The target is a toxin from Alphaproteobacteria.

Target sequence: MPVKRTPQAEADLINIFLESAQRFGTKQAEIYAAKLSACFELLETMPSMARERLEISPPVRVHFHGSHVIVYAVEGDDILLLRVLHERRDWERELQ

Starting minibinder, the first baseline: DEEEEEDLEEADRLAEEFREAVKAGDEEKAAEIFRKFLDVVGGLSEELLIEQARRLAEIAQDAGASPRTLRLMFELFIRLLRRRRAR

Here is the predicted structure of the unmutated complex.
Amino acid sequence: MPVKRTPQAEADLINIFLESAQRFGTKQAEIYAAKLSACFELLETMPSMARERLEISPPVRVHFHGSHVIVYAVEGDDILLLRVLHERRDWERELQ
Amino acid sequence: DEEEEEDLEEADRLAEEFREAVKAGDEEKAAEIFRKFLDVVGGLSEELLIEQARRLAEIAQDAGASPRTLRLMFELFIRLLRRRRAR
């Protein structure tokens, strides 16, 4: 059962997969996608493991995994993935 | 390669039909067209397959595809890749 995602988060994941596939091959891209999926499941079981970033409006939570930054919000007992951005990008600016 | 050229030409036609379906908000039609697209490009080299997938992903994003449509596209593409690898 996939974690809830915004359109932007869905697009981020697709682009990450396709870029990884192009650079490193489809096998490596599938491995990384599986690792990201496992990370999303962990966050769903422990939604508050990442601190709430109040400097961002509305506040979000940010978790680092591999070369990416996972941006999400807590909605009741679930999480909503907002963005998945490359850590070398100016992701703090993109969240504004 | 004449056969590859024909596949790429059909992919072009399906890509435009896909764009129209997504713009219309017709998620079932968009999914049907995407499945046909994957059948056409599924026999290409991995490099060409990835290029065609990136093209359609950009079309979907630009045309405002719903999260549901984007997720289905991703799931179908992963299933295709797994089937290609099963050998």

All structures and binding outcomes here are computed predictions, not measurements.

Would ordering a mutant with Ala57 to His and Phe77 to Tyr give me a better binder than I have now?

Prediction: No, a far worse binder is expected. In the baseline, Ala57 on binder helix 3 grazes the target's Ile14 and Leu18, while Phe77 on helix 4 rests against the target's Phe17 and Leu18. Both mutations bring polar groups to this greasy patch, but the mutant cannot be placed reliably on the target, and neither can be blamed alone. The baseline stays.

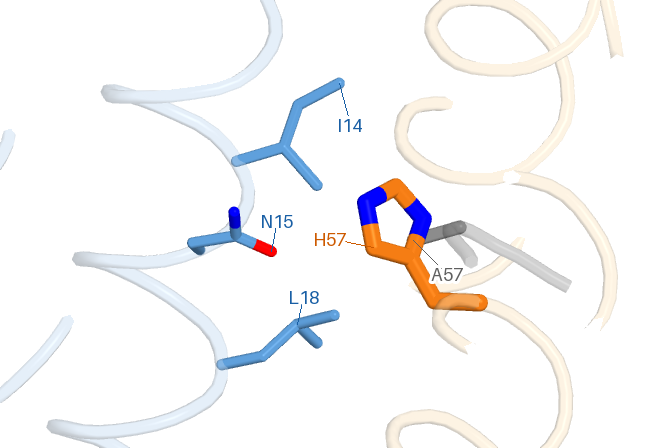
Ala57 to His near target Ile14, Asn15 and Leu18, with the old side chain gray, the new one orange and target residues blue. Dashes in these pictures mark polar contacts in a single prediction; a bond that most other predictions lack is treated as absent in the text.

Statement: Ala57 to His with Pro67 to Ala would impair recognition of the target. True?

Prediction: Not true; modelled recognition improves. His57 reaches much farther than alanine, touching the target's Ala11, Ile14, Asn15 and Leu18 and hydrogen bonding to Asn15 and the Ala11 backbone. Ala67, on helix 4, keeps proline's contact with target Pro7. The histidine's bonds plausibly outweigh some lost packing by binder Leu70 and Phe77, although the gain belongs to the pair. Both mutations enter the baseline.

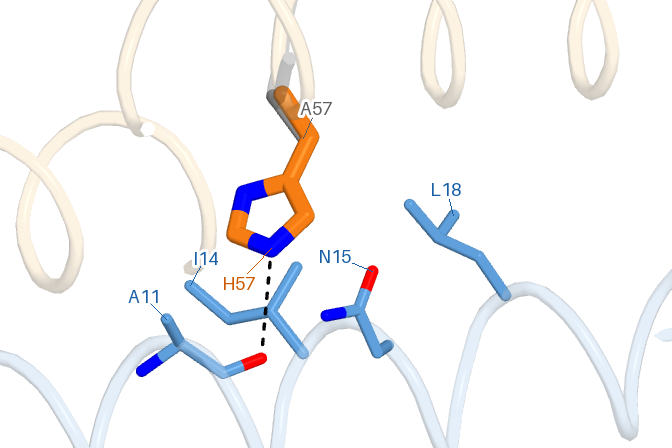
Ala57 to His among target Ala11, Ile14, Asn15 and Leu18.

How would Leu70 to Arg and Arg85 to His change the interaction with the target?

Prediction: They would be expected to weaken it. On helix 4, Leu70 lies against target Glu10 and Ala11, whereas arginine only skims that area. Farther along, Arg85 hydrogen bonds to target Thr26 and forms a salt bridge with Glu30; the shorter, mostly neutral histidine merely touches Thr26. Either loss could matter, and neither mutation is kept.

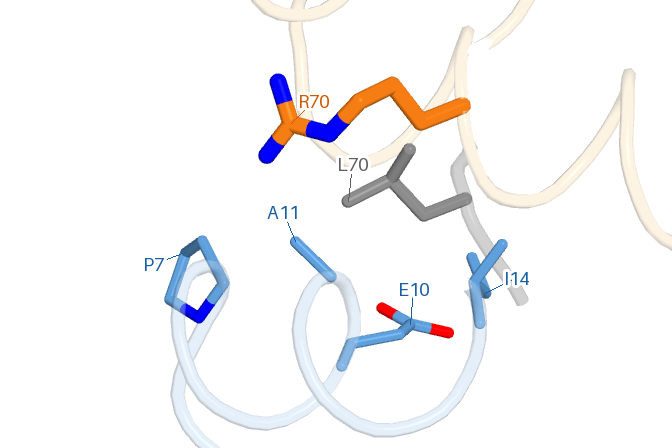
Leu70 to Arg beside target Pro7, Glu10, Ala11 and Ile14.

Is binding better after Ala67 to Tyr and Phe74 to Ile, or not?

Prediction: Not. Computed binding is far worse, and no dependable complex emerges. In the baseline, Ala67 meets target Pro7, and Phe74, midway along helix 4, covers target Ile14 and Phe17. Tyrosine may crowd the first site, or isoleucine may fit the second poorly. Both are discarded.

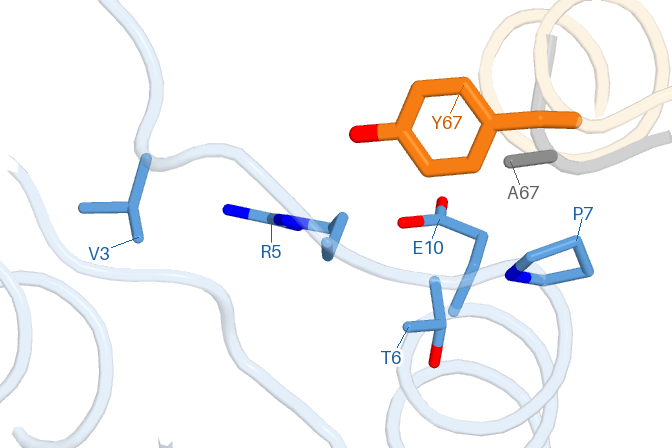
Ala67 to Tyr near target Arg5, Thr6, Pro7 and Glu10.

Would ordering Ala67 to Phe alone give me a better binder?

Prediction: No, a worse one is predicted. The ring touches target Pro7, as alanine does, but binder His57 loses its hydrogen bond to the target's Ala11 backbone and its packing against Ala11 and Asn15. This suggests that a bulky ring here shifts the binder enough to disturb the neighbouring helix. Ala67 stays.

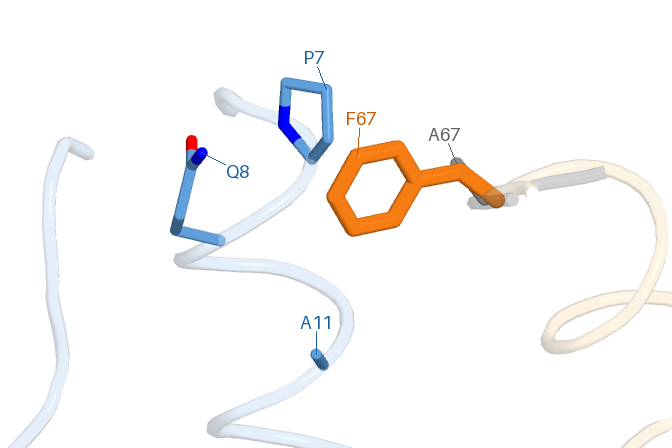
Ala67 to Phe near target Pro7, Gln8 and Ala11, with the old binder laid onto the new pose.

Statement: Ala53 to Trp with Arg85 to Asn would impair recognition of the target. True?

Prediction: True, predicted recognition is severely impaired, leaving no trustworthy bound arrangement. Ala53 on helix 3 sits just within reach of target Leu18, where tryptophan may not fit. Asparagine at 85 lacks the charge for arginine's salt bridge to target Glu30. These possible costs cannot be separated, and the baseline stands.

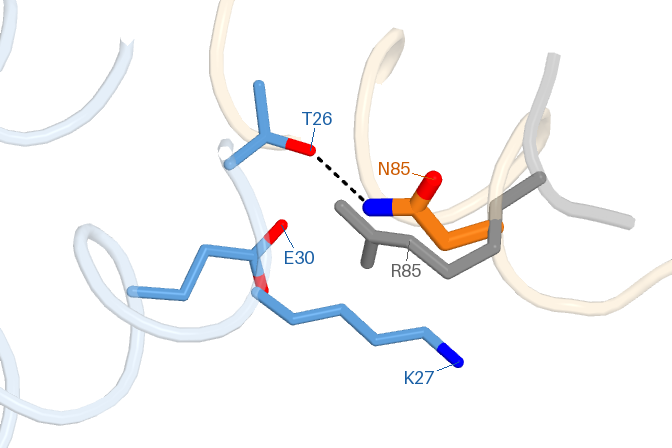
Arg85 to Asn beside target Thr26, Lys27 and Glu30.

How would Phe74 to Tyr and Leu81 to Arg change the interaction with the target?

Prediction: They would greatly weaken the modelled interaction. Phe74 and Leu81, both on helix 4, share contact with target Phe17 in the baseline. Burying a hydroxyl or a charge beside that nonpolar ring is probably costly, though the mutant's position is too uncertain to confirm this. Neither is carried forward.

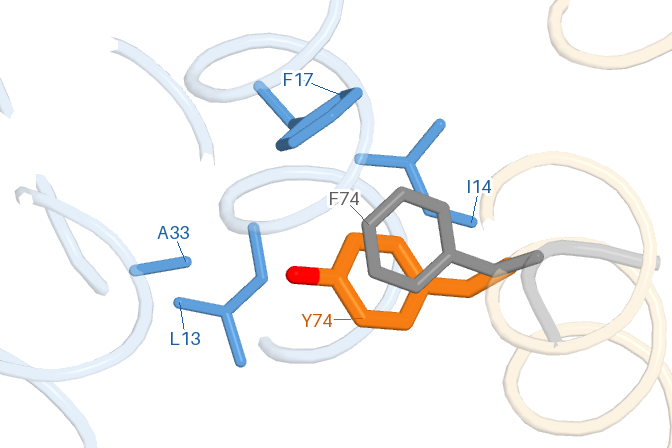
Phe74 to Tyr among target Leu13, Ile14, Phe17 and Ala33.

Is binding better after Gln52 to Glu and Phe77 to Tyr, or not?

Prediction: Better, yes, as computed. Position 52 on helix 3 has no lasting target contact before or after. Tyr77 trades phenylalanine's contact with target Leu18 for a light touch on Ile14 and Phe17. Meanwhile binder Ala53 takes over from His57 against target Leu18, and binder Leu70 gains target Pro7 and Ile14.

The benefit may come from this repacking. Phe77 to Tyr was also in the first mutant, so a poor result for a pair need not condemn its members. Both mutations join the baseline.

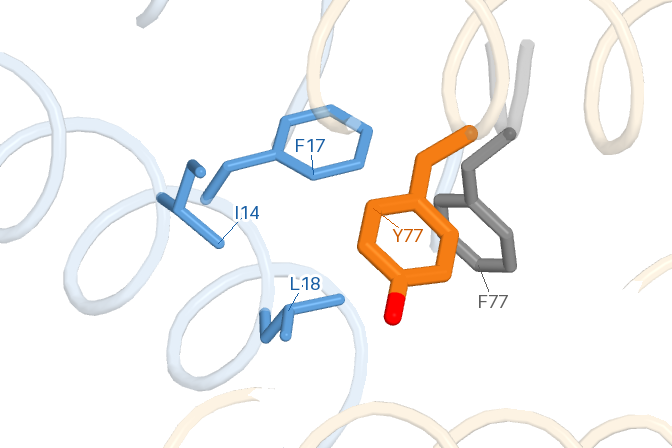
Phe77 to Tyr beside target Ile14, Phe17 and Leu18.

Would ordering His57 to Phe give me a better binder than I have now?

Prediction: No, an equivalent binder is expected. Phenylalanine keeps contact with target Ile14 but gives up Ala11 and Asn15, and it cannot make histidine's hydrogen bond. Binder Tyr77, however, settles against target Phe17 and Leu18, so added nonpolar contact may offset the losses. His57 remains.

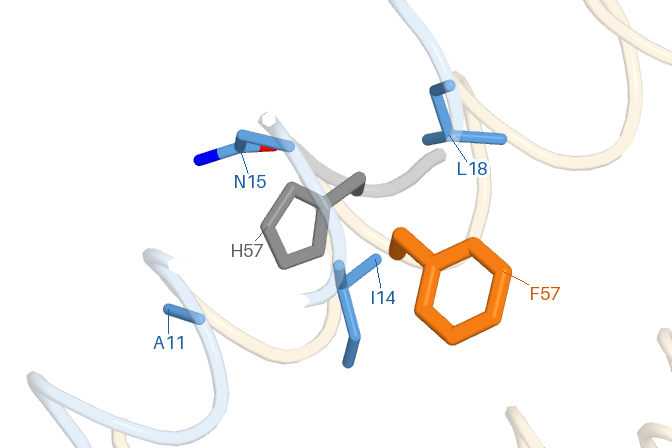
His57 to Phe among target Ala11, Ile14, Asn15 and Leu18.

Statement: Met73 to Ala with Arg85 to Ala would impair recognition of the target. True?

Prediction: True, computed recognition falls sharply, with no credible placement of the binder. Alanine cannot reproduce Arg85's hydrogen bond to target Thr26 or its salt bridge to Glu30. Met73 on helix 4 only brushes target Ile14, though it might also support the binder's own fold. The baseline is unchanged.

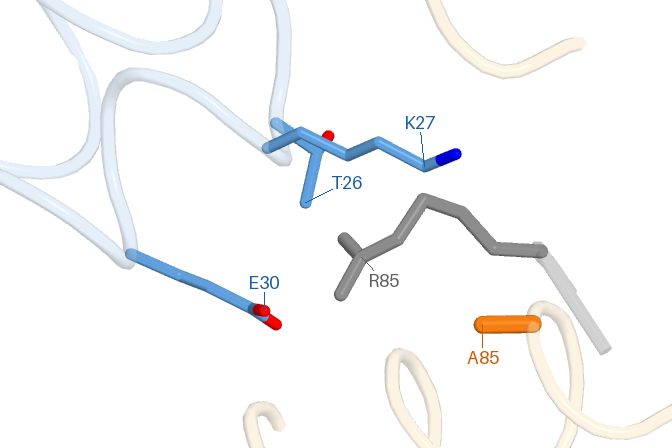
Arg85 to Ala near target Thr26, Lys27 and Glu30.

How would Ala67 to Met and Arg82 to His change the interaction with the target?

Prediction: They are expected to weaken it greatly, and the bound geometry is unresolved. Arg82 on helix 4 joins Arg85 in pairing with target Glu30, a role histidine is unlikely to fill. Methionine also adds bulk beside target Pro7. Either could be responsible, and both are dropped.

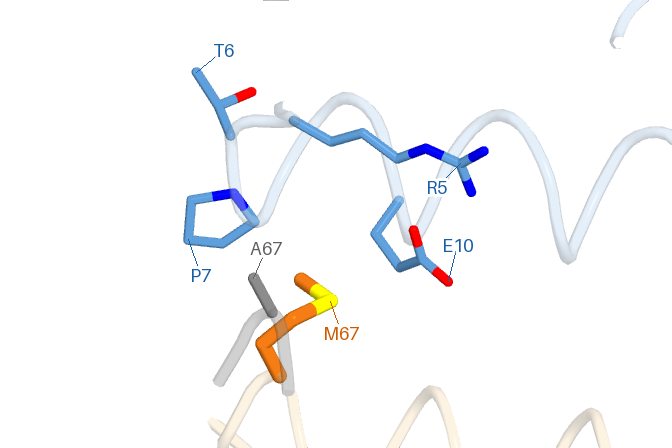
Ala67 to Met beside target Arg5, Thr6, Pro7 and Glu10.

Is binding better after Glu46 to Ser and His57 to Phe, or not?

Prediction: Not better; predicted binding is about the same. Glu46 on helix 3 leans on target Thr26, while serine makes no consistent contact. Phe57 again keeps only target Ile14 as binder Tyr77 gains packing. Since Phe57 alone is also neutral, the Glu46 contact seems to contribute little. The baseline holds.

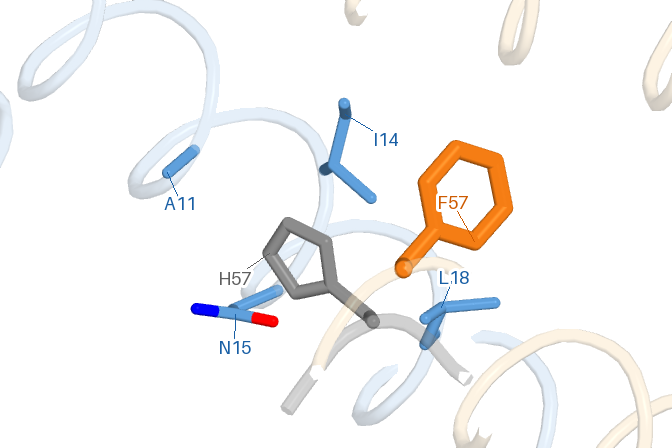
His57 to Phe with target Ala11, Ile14, Asn15 and Leu18.

Would ordering Arg54 to Tyr and Arg71 to His give me a better binder?

Prediction: No, the two are modelled as roughly equivalent. On helix 3, Tyr54 retains arginine's contact with target Leu18 and swaps a hydrogen bond to Gln22 for one to the Glu19 backbone. On helix 4, His71 hydrogen bonds to target Glu10 and removes a positive charge near target Arg5. Binder Gln61 loses its bond to target Asn15, so gains and losses may cancel. Neither mutation is adopted.

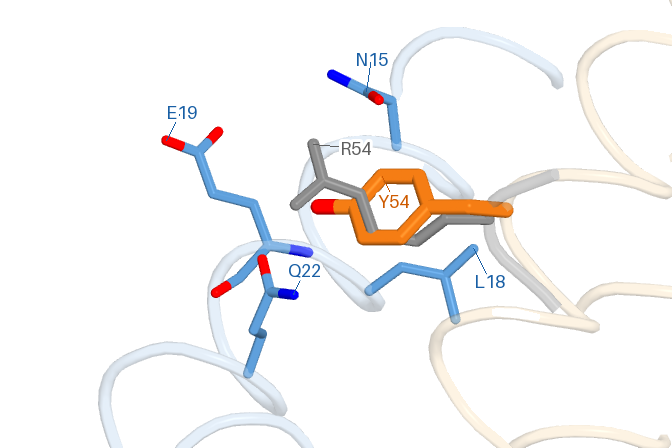
Arg54 to Tyr near target Asn15, Leu18, Glu19 and Gln22.

Statement: Glu46 to Asp with Arg82 to Leu would impair recognition of the target. True?

Prediction: True, and the predicted damage is large, with no reliable complex to inspect. Aspartate shortens the side chain beside target Thr26, and leucine cannot form a salt bridge with target Glu30. Given the earlier tolerance of serine at 46, losing Arg82 is the likelier cause, though it is not isolated. Both are set aside.

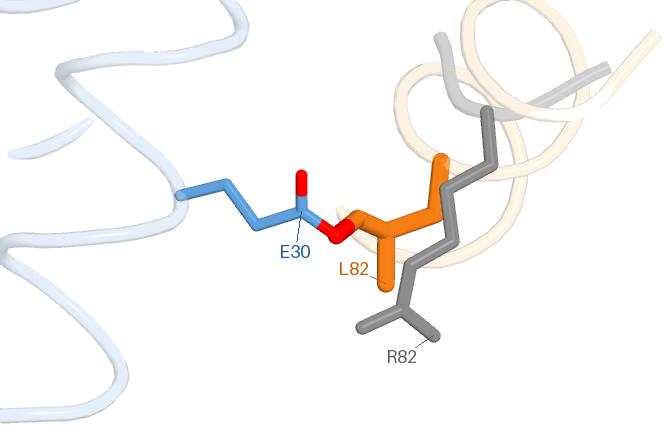
Arg82 to Leu beside target Glu30.

How would Ala67 to Ser and Arg85 to Asp change the interaction with the target?

Prediction: They would weaken the computed interaction drastically, leaving the binder's position in doubt. Serine is a modest, polar change beside target Pro7. Aspartate reverses the charge facing target Glu30, plausibly turning attraction into repulsion. The baseline keeps Ala67 and Arg85.

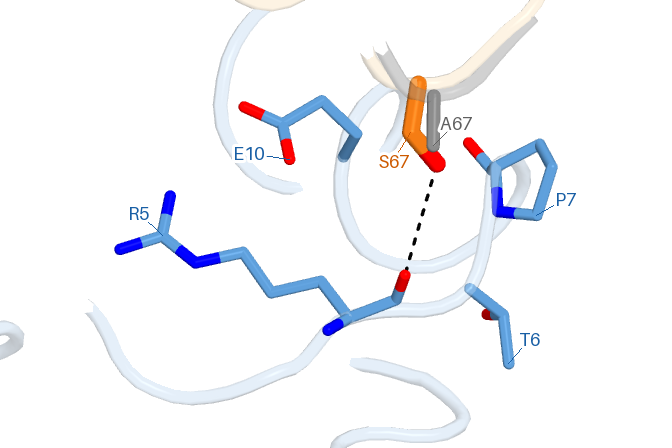
Ala67 to Ser near target Arg5, Thr6, Pro7 and Glu10.

Is binding better after Arg71 to Met and Phe74 to Val, or not?

Prediction: Not. It is predicted to be far worse, and the mutant finds no convincing fit. Phe74 spans target Leu13, Ile14 and Phe17, which valine may be too short to reach. Methionine at 71 removes a like charge near target Arg5, but also any attraction to Glu10. Neither mutation is retained.

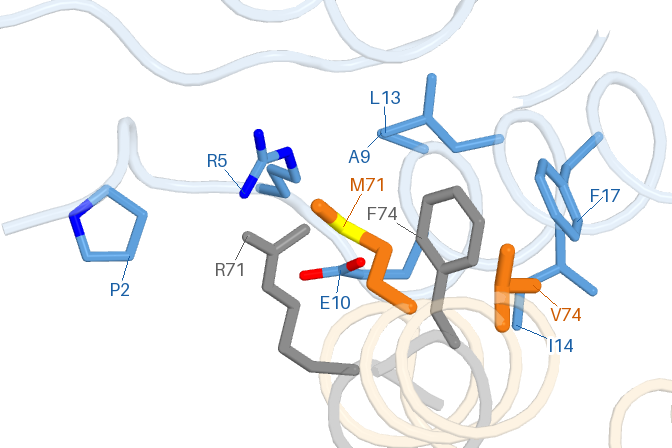
Phe74 to Val and Arg71 to Met near target Arg5, Glu10, Leu13, Ile14 and Phe17, with the mutant laid onto the baseline's pose.

Would ordering Ala67 to Ile and Leu70 to Trp give me a better binder?

Prediction: No, a much worse one is expected. Trp70 touches the same target residues as leucine (Pro7, Glu10, Ala11 and Ile14), and Ile67 reaches Glu10 as well as Pro7. Yet binder Gln61 loses target Ala11 and Asn15. Added bulk may nudge helix 3 away, but the contacts hardly explain so large a drop. The baseline stays.

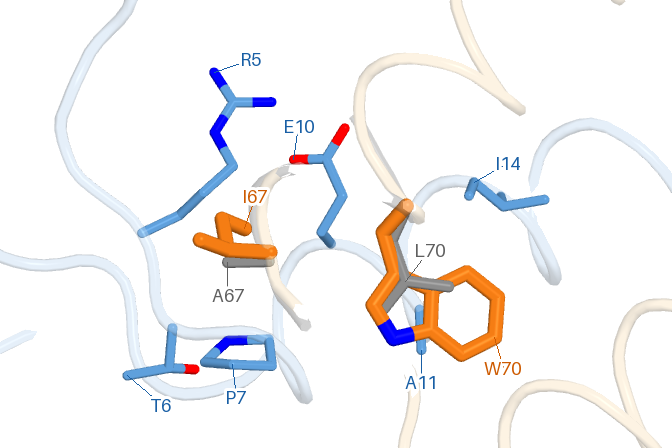
Leu70 to Trp and Ala67 to Ile beside target Pro7, Glu10, Ala11 and Ile14.

Statement: Phe74 to Leu would impair recognition of the target. True?

Prediction: Not true; recognition is predicted to improve. Leucine preserves the contacts with target Leu13, Ile14 and Phe17. Binder Tyr77 now rests against Phe17, and Arg85 adds a hydrogen bond to the target's Thr26 backbone, although binder Gln61 loses its bond to target Asn15. A smaller side chain that still spans this nonpolar patch may let helix 4 sit more snugly. Leu74 enters the baseline.

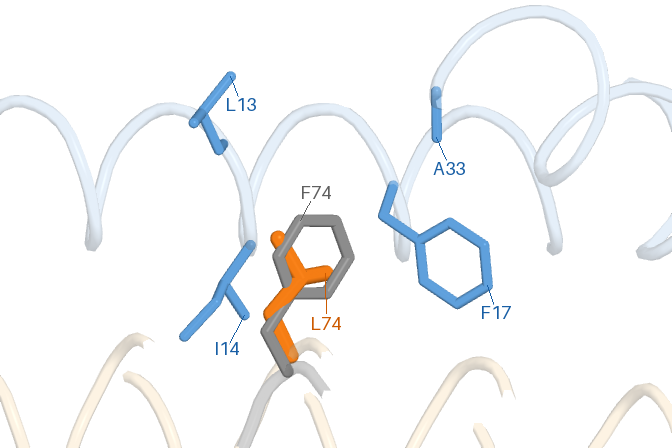
Phe74 to Leu among target Leu13, Ile14, Phe17 and Ala33.

How would Ile78 to Leu and Arg82 to Gln change the interaction with the target?

Prediction: They would weaken the modelled interaction. Leu78 on helix 4 keeps isoleucine's contacts with target Phe17 and Glu30. Neutral Gln82, however, loses the salt bridge and scarcely reaches Glu30, and binder Arg85 loses its hydrogen bonds to target Thr26. These polar losses are the likelier explanation. Neither mutation is kept.

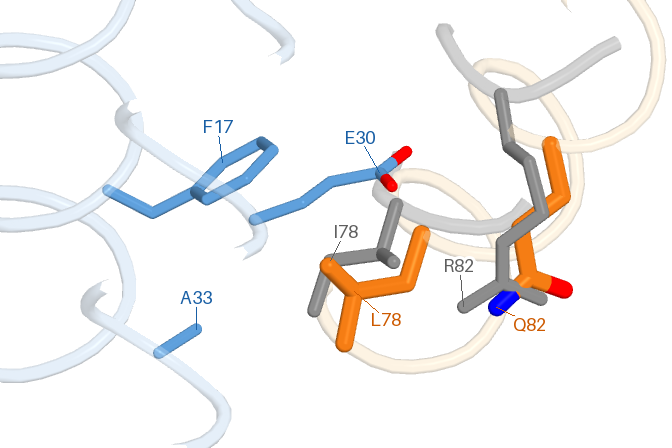
Ile78 to Leu and Arg82 to Gln near target Phe17, Glu30 and Ala33.

The best design overall carries Gln52 to Glu, Ala57 to His, Pro67 to Ala, Phe74 to Leu and Phe77 to Tyr. It is predicted to bind far better than the starting design, through a confidently modelled interface.

Final sequence: DEEEEEDLEEADRLAEEFREAVKAGDEEKAAEIFRKFLDVVGGLSEELLIEEARRLHEIAQDAGASARTLRLMLELYIRLLRRRRAR

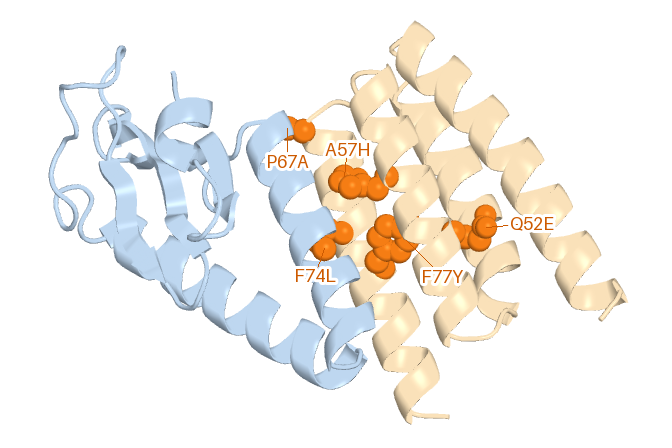
The final complex, with the target pale blue, the binder pale orange and side chains that differ from the start as orange spheres.

The predictions favor a binder that covers the target's Leu13, Ile14, Phe17 and Leu18 with well-fitted, largely nonpolar side chains, here Ala53, Leu70, Leu74, Tyr77, Ile78 and Leu81. Leucine at 74 is the only improvement traced to a single mutation. Isoleucine, valine and tyrosine there appear only in pairs, all of which fare badly.

They also favor arginine at both 82 and 85, giving long, positive side chains that reach target Glu30. Every mutant replacing either does worse, although each carries a second mutation. At binder position 57, histidine's hydrogen bonding and phenylalanine's packing serve about equally, and positions 46, 54 and 71 show some tolerance.

Near target Pro7, the predictions favor keeping alanine at binder position 67 and avoiding a bulky ring. With less certainty, because the evidence comes from pairs, they also discourage tryptophan at 53 or 70 and arginine in place of Leu70 or Leu81.